Client: The target is the protein component of ribonuclease P from Verrucomicrobiota. What is its binding site like?

Target sequence: MSQNFKRSVRLLKKVEFQEVKKSSNKTRSLYFWGQARVLPSTCLPKLGIITTRRLGPAHERNRARRLVRELFRKNILKIQNGTSLIILPRKNILDSTYKTLEAEFIAFLGKLQTLK

Starting minibinder, 87 residues: HESHFGFFLSEEQMSLAFSAGEFFARNPGLSPEEVAEMVRFILEGIPPENRVFFLYVMLATMEEAGAPEEHIRAVERIIDEEEAKLQ

The two are predicted to dock like this:
């Protein structure tokens, strides 16, 4: 996988957030709030993560971001090309097993209509 | 129970959340009461089901831009109020 793969999992910039908000595919779960836009494109999916200090101390916020990035990375080939995701992890993400989170993440992507 | 409508921010609403968050960070002379008044006024134009997500976007922007702690706490209090309405 090229170095561009790692770049594609970077946080969305302010302008990209504005473009994602035009999507009609939005959902919320116990673990994730988010929205997505799917454009006709061959580009790999992109990810933006919203965290605040309300989630917890810095190490917990970093852990939440790492969990979301890992979920995204492990499942990126299941996501339609041209997808831009914005995800706000809920505090519950920190008290769950990876296996549970992955199942919920795939369900979340399905509700957003972003799965291949 | 969930609310899929909690994420439906328009282009203008997202831009407003970013702009307000940056404004509060760049204006440390505002009192927390002034920040709260401005935020509550802004929320009048945001559908109730979208308010929590809107406020989190604004708060994240404030934190990244280095907003004063008293501004952060003022917005957090409003988040608590809005989250309670979702219960």
């Amino acid at each position: 996988m090229s170095q561009n793969f790692k770049r594609s999992v970077r946080l969305l910039k302010k302008v990209e957030f504005q473009e994602v908000k035009k999507s009609s595919n939005k959902t919320r779960s116990l673990y994730f709030w988010g929205q997505a836009r799917v454009l006709p494109s061959t580009c790999l999916p992109k990810l933006g993560i919203i965290t605040t200090r309300r989630l917890g101390p810095a190490h917990e916020r970093n852990r939440a971001r790492r969990l979301v990035r890992e979920l995204f990375r492990k499942n990126i080939l299941k996501i339609q090309n041209g997808t831009s995701l914005i995800i706000l992890p809920r505090k519950n993400i920190l008290d769950s097993t990876y296996k549970t989170l992955e199942a919920e993440f795939i369900a979340f992507l399905g509700k957003l209509q972003t799965l291949k | 129970h969930e609310s899929h409508f909690g994420f439906f921010l328009s282009e203008e609403q997202m831009s407003l959340a970013f702009s307000a968050g940056e404004f509060f960070a760049r204006n440390p002379g505002l009192s927390p009461e002034e920040v709260a008044e401005m935020v509550r006024f802004i929320l009048e134009g945001i559908p109730p089901e979208n308010r929590v997500f809107f406020l989190y976007v604004m708060l994240a922007t404030m934190e990244e831009a280095g907003a004063p702690e008293e501004h952060i706490r003022a917005v957090e209090r409003i988040i608590d109020e809005e989250e309670a309405k979702l219960q």

Consultant: The site combines hydrophobic strand residues, including Trp33, Ile50, Ile86 and Leu88, with positively charged ones such as Arg37, Arg53, Arg54 and Arg90. All structures and binding effects here are computed estimates, with no experimental test behind them.

Client: What does p.Leu9Asn + p.Glu83Arg do to the binder?

Consultant: It is predicted to weaken binding. A loop leucine turns polar and a helix 4 charge reverses, but neither the start nor this variant docks reliably, so contacts cannot explain the loss.

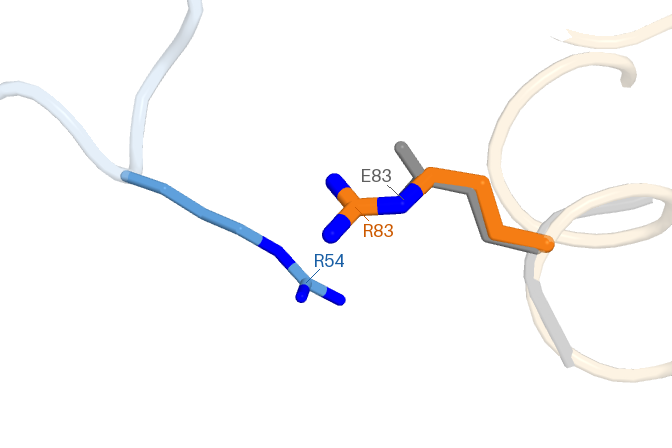
Binder p.Glu83Arg near target Arg54, with the old binder overlaid on the new pose, the old side chain gray, the new one orange and target residues blue. Dashes in these pictures mark polar contacts in a single prediction; the text follows the consensus of the predictions, so the two can differ.

Client: And p.Ser3Gln + p.Phe18Val + p.Glu63Lys?

Consultant: Predicted binding is reduced. The mutations lengthen a loop side chain, shrink one in helix 1 and reverse a charge in helix 3. The binder's placement remains uncertain.

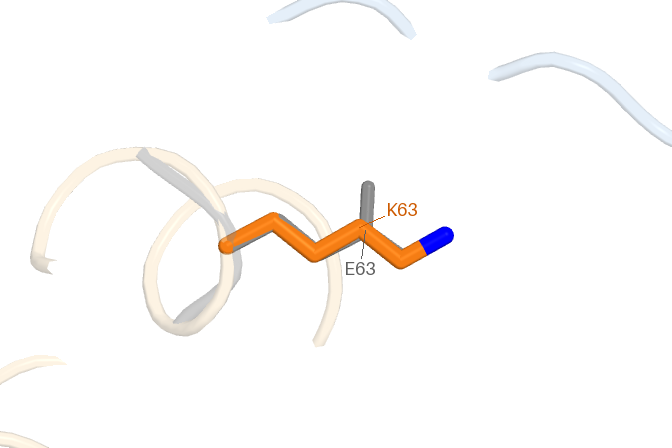
Binder p.Glu63Lys, with no target residue near enough to draw.

Client: What about p.Phe7Leu + p.Leu59Gln + p.Glu63Thr?

Consultant: This is predicted to be harmful. The loop loses an aromatic ring, and helix 3 loses a hydrophobic side chain and a charge, with no dependable pose to interpret. The start remains the working design.

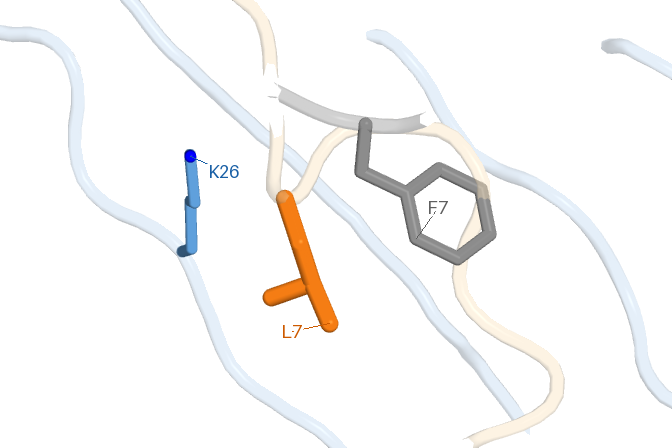
Binder p.Phe7Leu with target Lys26.

Client: How does p.Phe8Asn + p.Tyr56Met fare?

Consultant: Predicted binding is essentially unchanged, so neither mutation is kept. A pose does emerge, with loop residue Asn8 grazing target Gln35 and Met56 in helix 3 resting against target Arg54 and Leu88.

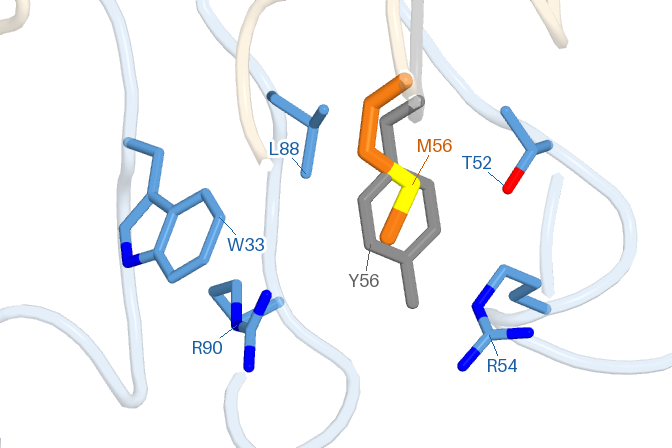
Binder p.Tyr56Met among target Trp33, Thr52, Arg54, Leu88 and Arg90.

Client: What happens with p.Val52Ala + p.Ala60Ser?

Consultant: The pair is predicted to strengthen binding greatly, and this variant becomes the working design. Previously unplaced, helix 3 now sets Ala52 against target Trp33, while Ser60 hydrogen-bonds to the backbone of target Thr51. The smaller alanine may make room for the bulky ring, and the new hydroxyl may fix the helix's position, but their contributions cannot be separated.

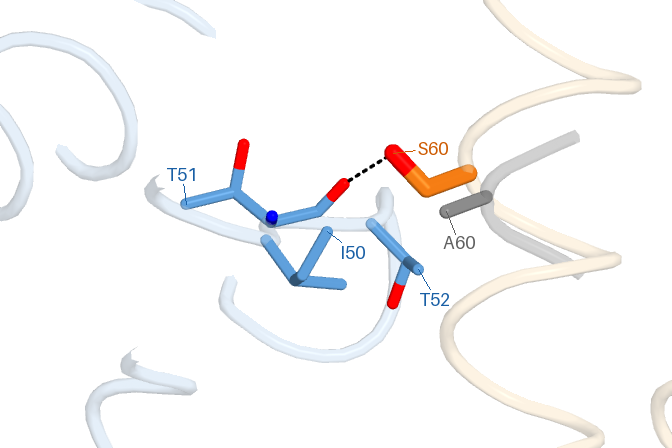
Binder p.Ala60Ser beside target Ile50, Thr51 and Thr52.

Client: From there, what does p.Ser3Gln + p.Phe8Asn do?

Consultant: Predicted binding is improved, and both loop mutations are kept. Ser3 has no stable contact, whereas Gln3 brushes target Lys111 and Gln113. Asn8 retains phenylalanine's backbone hydrogen bond to target Gln35 and adds packing against target Glu19.

The pose also shifts. Binder Gly6 gains a backbone hydrogen bond to target Arg28, and binder Glu83 meets target Trp33, while binder Glu11 and Phe53 lose packing against target Arg37 and Trp33, respectively. The benefit may come from this wider rearrangement.

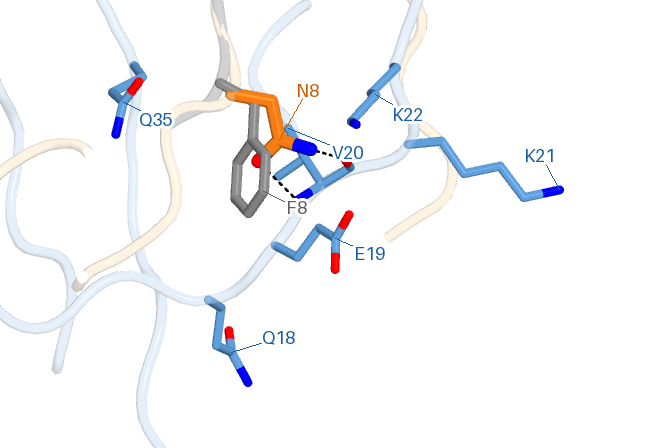
Binder p.Phe8Asn with target residues including Glu19 and Gln35.

Client: And p.Glu2Gln + p.Tyr56Met?

Consultant: That is predicted to weaken binding sharply. Loop position 2 has no lasting contact either way. Binder Tyr56 lies against target Trp33, Arg54 and Leu88 and hydrogen-bonds to Arg54. Methionine, lacking the ring and hydroxyl, loses both Trp33 and that bond, which may explain the decline. As the pose shifts, target Arg28 trades its bond to binder Gly6 for packing with binder Leu86.

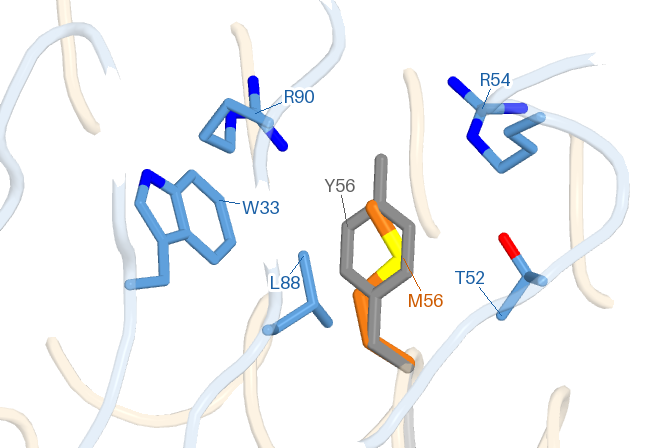
Binder p.Tyr56Met with target Trp33, Arg54 and Leu88, the old binder overlaid on the new pose.

Client: What about p.Glu2Gln + p.Tyr56Met + p.Ile72Leu?

Consultant: Predicted binding is again much reduced. Leu72 in helix 4 contacts target Arg53 just as isoleucine does. Met56 keeps all three of tyrosine's packing partners this time, so the missing hydrogen bond to target Arg54 is a plausible cause.

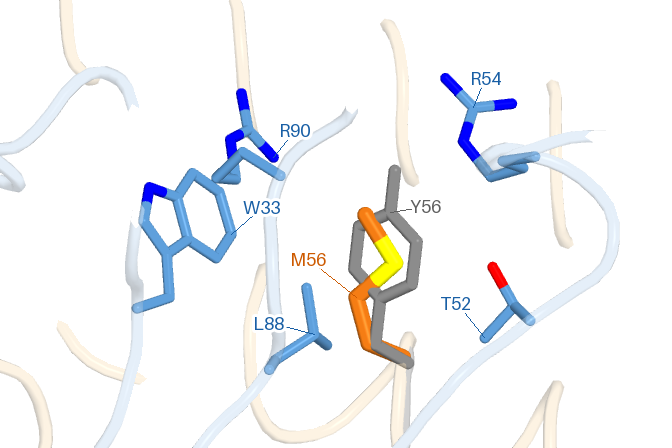
Binder p.Tyr56Met amid target Trp33, Thr52, Arg54, Leu88 and Arg90.

Client: How about p.Phe7Tyr + p.Tyr56Leu + p.Glu63Leu?

Consultant: The combination is predicted to be very harmful, and reliable docking disappears. In the working design, Phe7 nestles against target Arg28 and Trp33 and pairs backbones with Gly34. Binder Glu63 contacts target Thr52 and Arg53, hydrogen-bonding to the latter's backbone. Leucines cannot supply the side-chain hydrogen bonds at 56 and 63, and a hydroxyl at 7 may fit poorly, but no single cause is isolated.

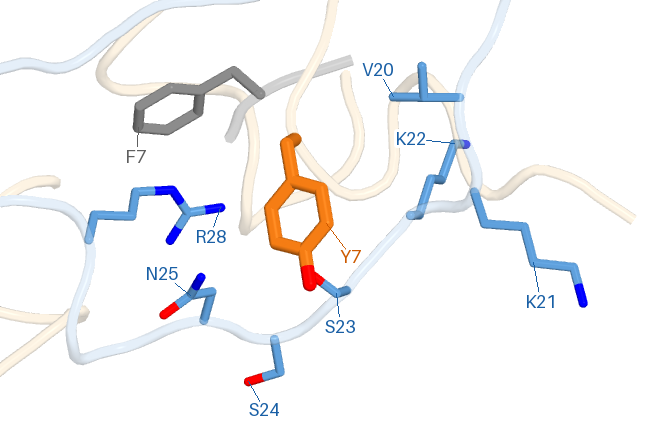
Binder p.Phe7Tyr overlaid on the earlier pose, with target Val20 through Asn25 and Arg28.

Client: What comes of p.Glu2Gln + p.Glu12Leu + p.Pro47Ser?

Consultant: It is predicted to be helpful, and all three mutations join the working design. The pose shifts, but loop positions 2 and 47 and helix 1 position 12 make no consistent target contact before or after. Contacts leave this gain unexplained.

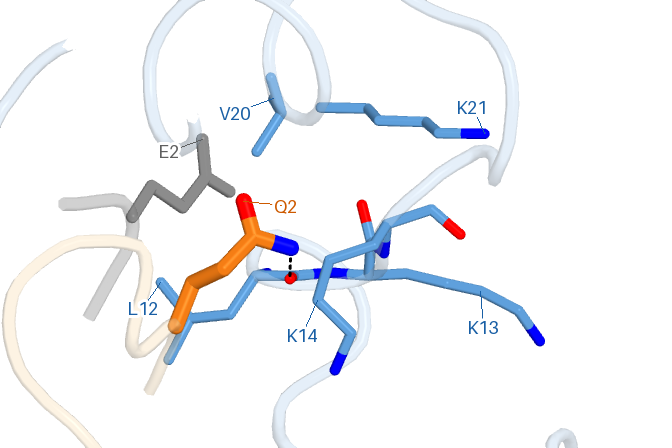
Binder p.Glu2Gln with target Leu12, Lys13, Lys14, Val20 and Lys21.

Client: And p.Gln2Lys + p.Glu11Asp?

Consultant: These are predicted to be harmless but bring no clear gain, so they are not kept. In a shifted pose, Lys2 newly reaches target Gln113. Asp11 in helix 1 preserves glutamate's salt bridge to target Arg37, suggesting that either acid can serve.

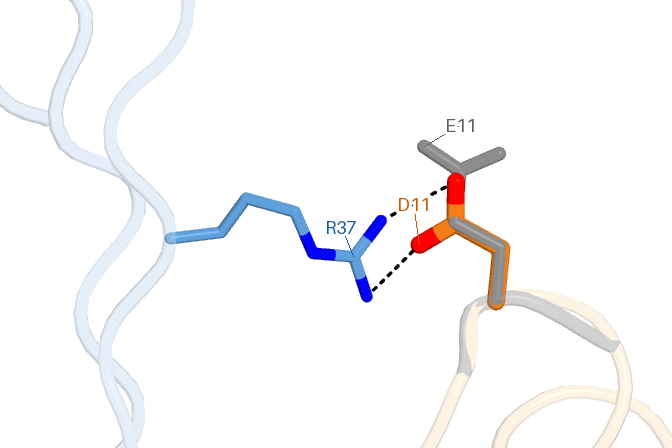
Binder p.Glu11Asp beside target Arg37.

Client: What does p.Leu9Ala + p.Glu76Arg do?

Consultant: Predicted binding is greatly reduced, with no trustworthy pose left. Glu76 in helix 4 forms a salt bridge with target Arg53 and leans on Arg54, so an arginine there probably meets repulsion. Binder Leu9 bonds to target Gln35 through its backbone, which alanine could also do, although that mutation may still contribute.

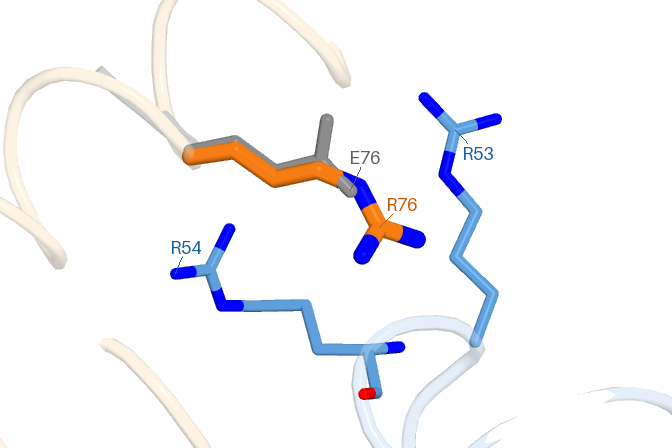
Binder p.Glu76Arg overlaid on the earlier pose, with target Arg53 and Arg54.

Client: How does p.Tyr56Phe + p.Glu76Gln compare with the working design?

Consultant: It is predicted to weaken binding. Both positions keep their packing, but Phe56 lacks the hydrogen bond to target Arg54, and neutral Gln76 lacks the salt bridge to target Arg53. This suggests that shape alone is insufficient. The pose also shifts, separating binder Phe7 from target Arg28 and breaking binder Asn8's bond to target Gln35, though binder Arg73 escapes the like charge of target Arg53.

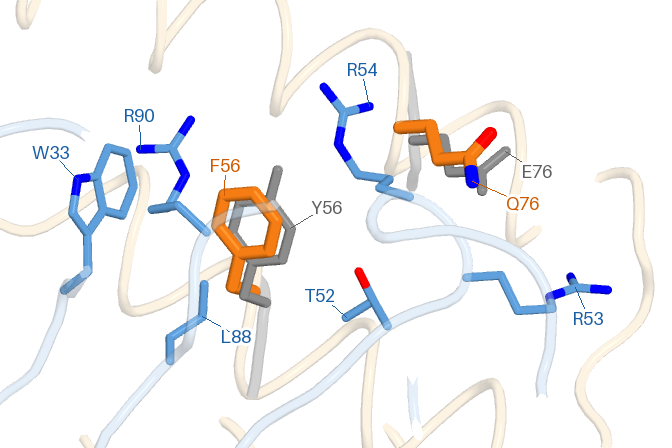
Binder p.Tyr56Phe + p.Glu76Gln with target Trp33, Arg53, Arg54 and Leu88.

Client: What about p.Phe7Asp + p.Glu83Pro?

Consultant: This variant is predicted to be highly harmful, and it has no settled placement. Aspartate puts a small charged group where Phe7's ring meets target Arg28 and Trp33. Proline cannot reproduce Glu83's salt bridge to target Arg90, and it may distort helix 4 where that glutamate lies against Trp33. Either could be responsible.

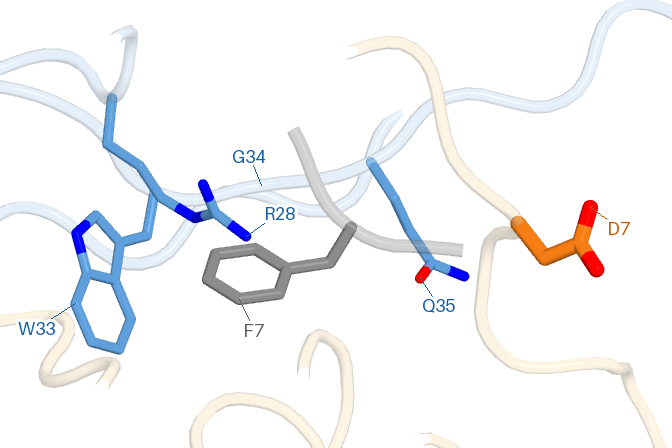
Binder p.Phe7Asp overlaid on the earlier pose, with target Arg28, Trp33, Gly34 and Gln35.

Client: And p.His4Tyr + p.Glu76Leu?

Consultant: Predicted binding is strongly reduced, and the binder adopts a different pose. Loop residue His4 only skims target Thr27, whereas Glu76 engages target Arg53 and Arg54. Neither replacement holds a contact. Losing the salt bridge seems the likelier cause, consistent with the other variants at 76.

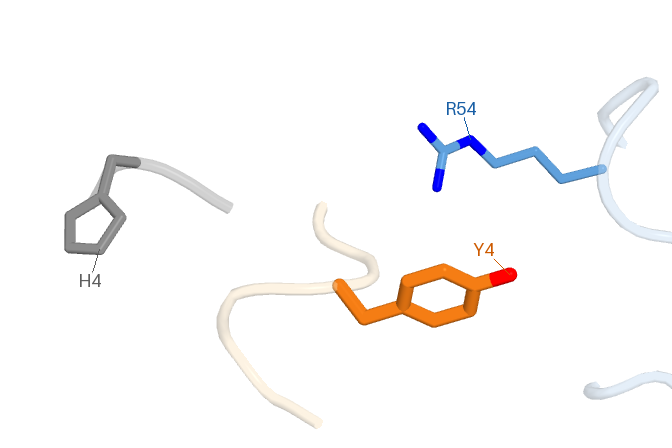
Binder p.His4Tyr with target Arg54, the old binder overlaid on the new pose.

Client: What happens with p.Asn8Gln + p.Glu83Leu + p.Leu86Phe?

Consultant: Together they are predicted to weaken binding considerably. Gln8 touches target Lys26 instead of bonding to Gln35. In helix 4, positions 83 and 86 both lose target Trp33, and the bridge to target Arg90 goes too. Binder Glu63 gains a salt bridge to target Arg53 and binder Arg73 no longer crowds that arginine, but this apparently cannot compensate.

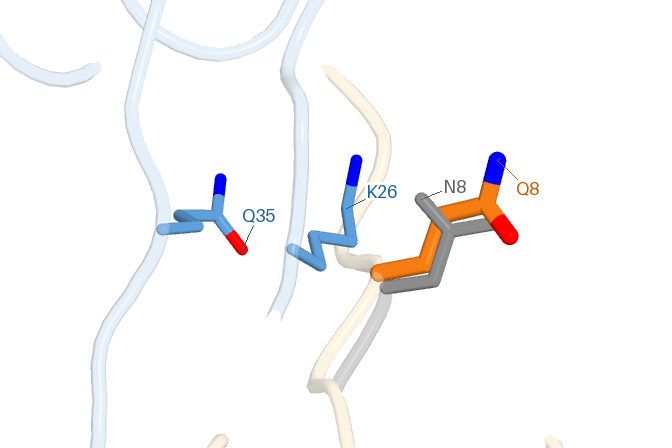
Binder p.Asn8Gln with target Lys26 and Gln35.

Client: How about p.Gln2Arg + p.Glu83Lys?

Consultant: Predicted binding is markedly reduced. Position 2 still has no regular partner. Lys83 gives up glutamate's contacts with target Trp33 and Arg90 and sits near target Arg54, where repulsion is likely. In the shifted pose, Arg54 loses its hydrogen bond to binder Tyr56 and its packing with binder Ile79, while binder Phe7 leaves target Arg28.

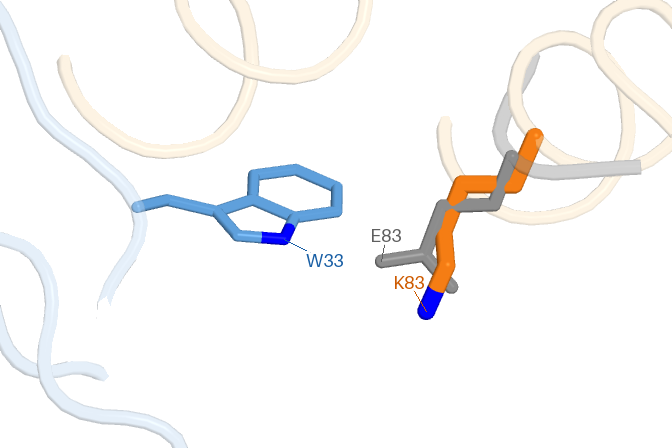
Binder p.Glu83Lys with target Trp33.

Client: Which design is best overall?

Consultant: The working design carrying p.Glu2Gln + p.Ser3Gln + p.Phe8Asn + p.Glu12Leu + p.Pro47Ser + p.Val52Ala + p.Ala60Ser. Its predicted binding is greatly improved over the start, and its interface is modeled with confidence.

Final sequence: HQQHFGFNLSELQMSLAFSAGEFFARNPGLSPEEVAEMVRFILEGISPENRAFFLYVMLSTMEEAGAPEEHIRAVERIIDEEEAKLQ

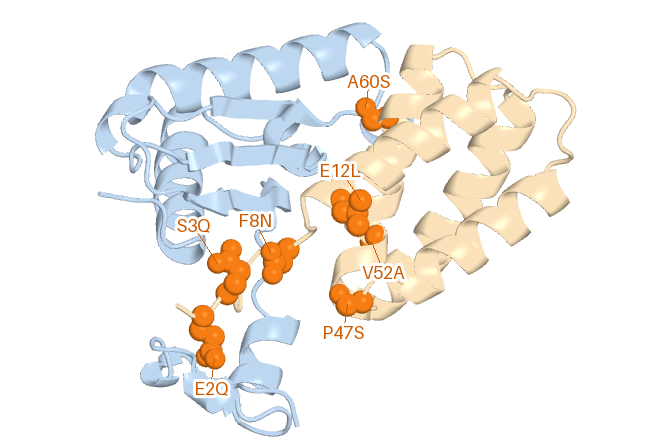
The final complex, with the target pale blue, the binder pale orange and side chains differing from the start as orange spheres.

Client: What does this target want from a binder?

Consultant: The predictions favor a loop and two helices working together, though every variant combines mutations, so individual roles are inferred. In the binder's loop, aromatic Phe5 and Phe7 meet target Arg28, with Phe5 also reaching Phe108 and Phe7 reaching Trp33. The backbone of binder residues 7 to 9 bonds to the target strand at Gly34 and Gln35, and a nearby acid at 11 pairs with target Arg37.

In helix 3, they favor small Ala52 against target Trp33, together with Ser60's hydroxyl bonding to the target backbone, as Glu63 also does. Hydrophobic Phe53 and Val57 cover the target's strands, and Tyr56 offers both a ring for packing and a hydroxyl for target Arg54.

In helix 4, they favor acids facing the target's arginines: Glu69 and Glu76 for Arg53, Asp80 for Arg54, and Glu83 for Arg90. They argue against neutral or positive replacements at 76 or 83, replacing Phe7, or exchanging Tyr56 for a side chain that packs without its hydrogen bond.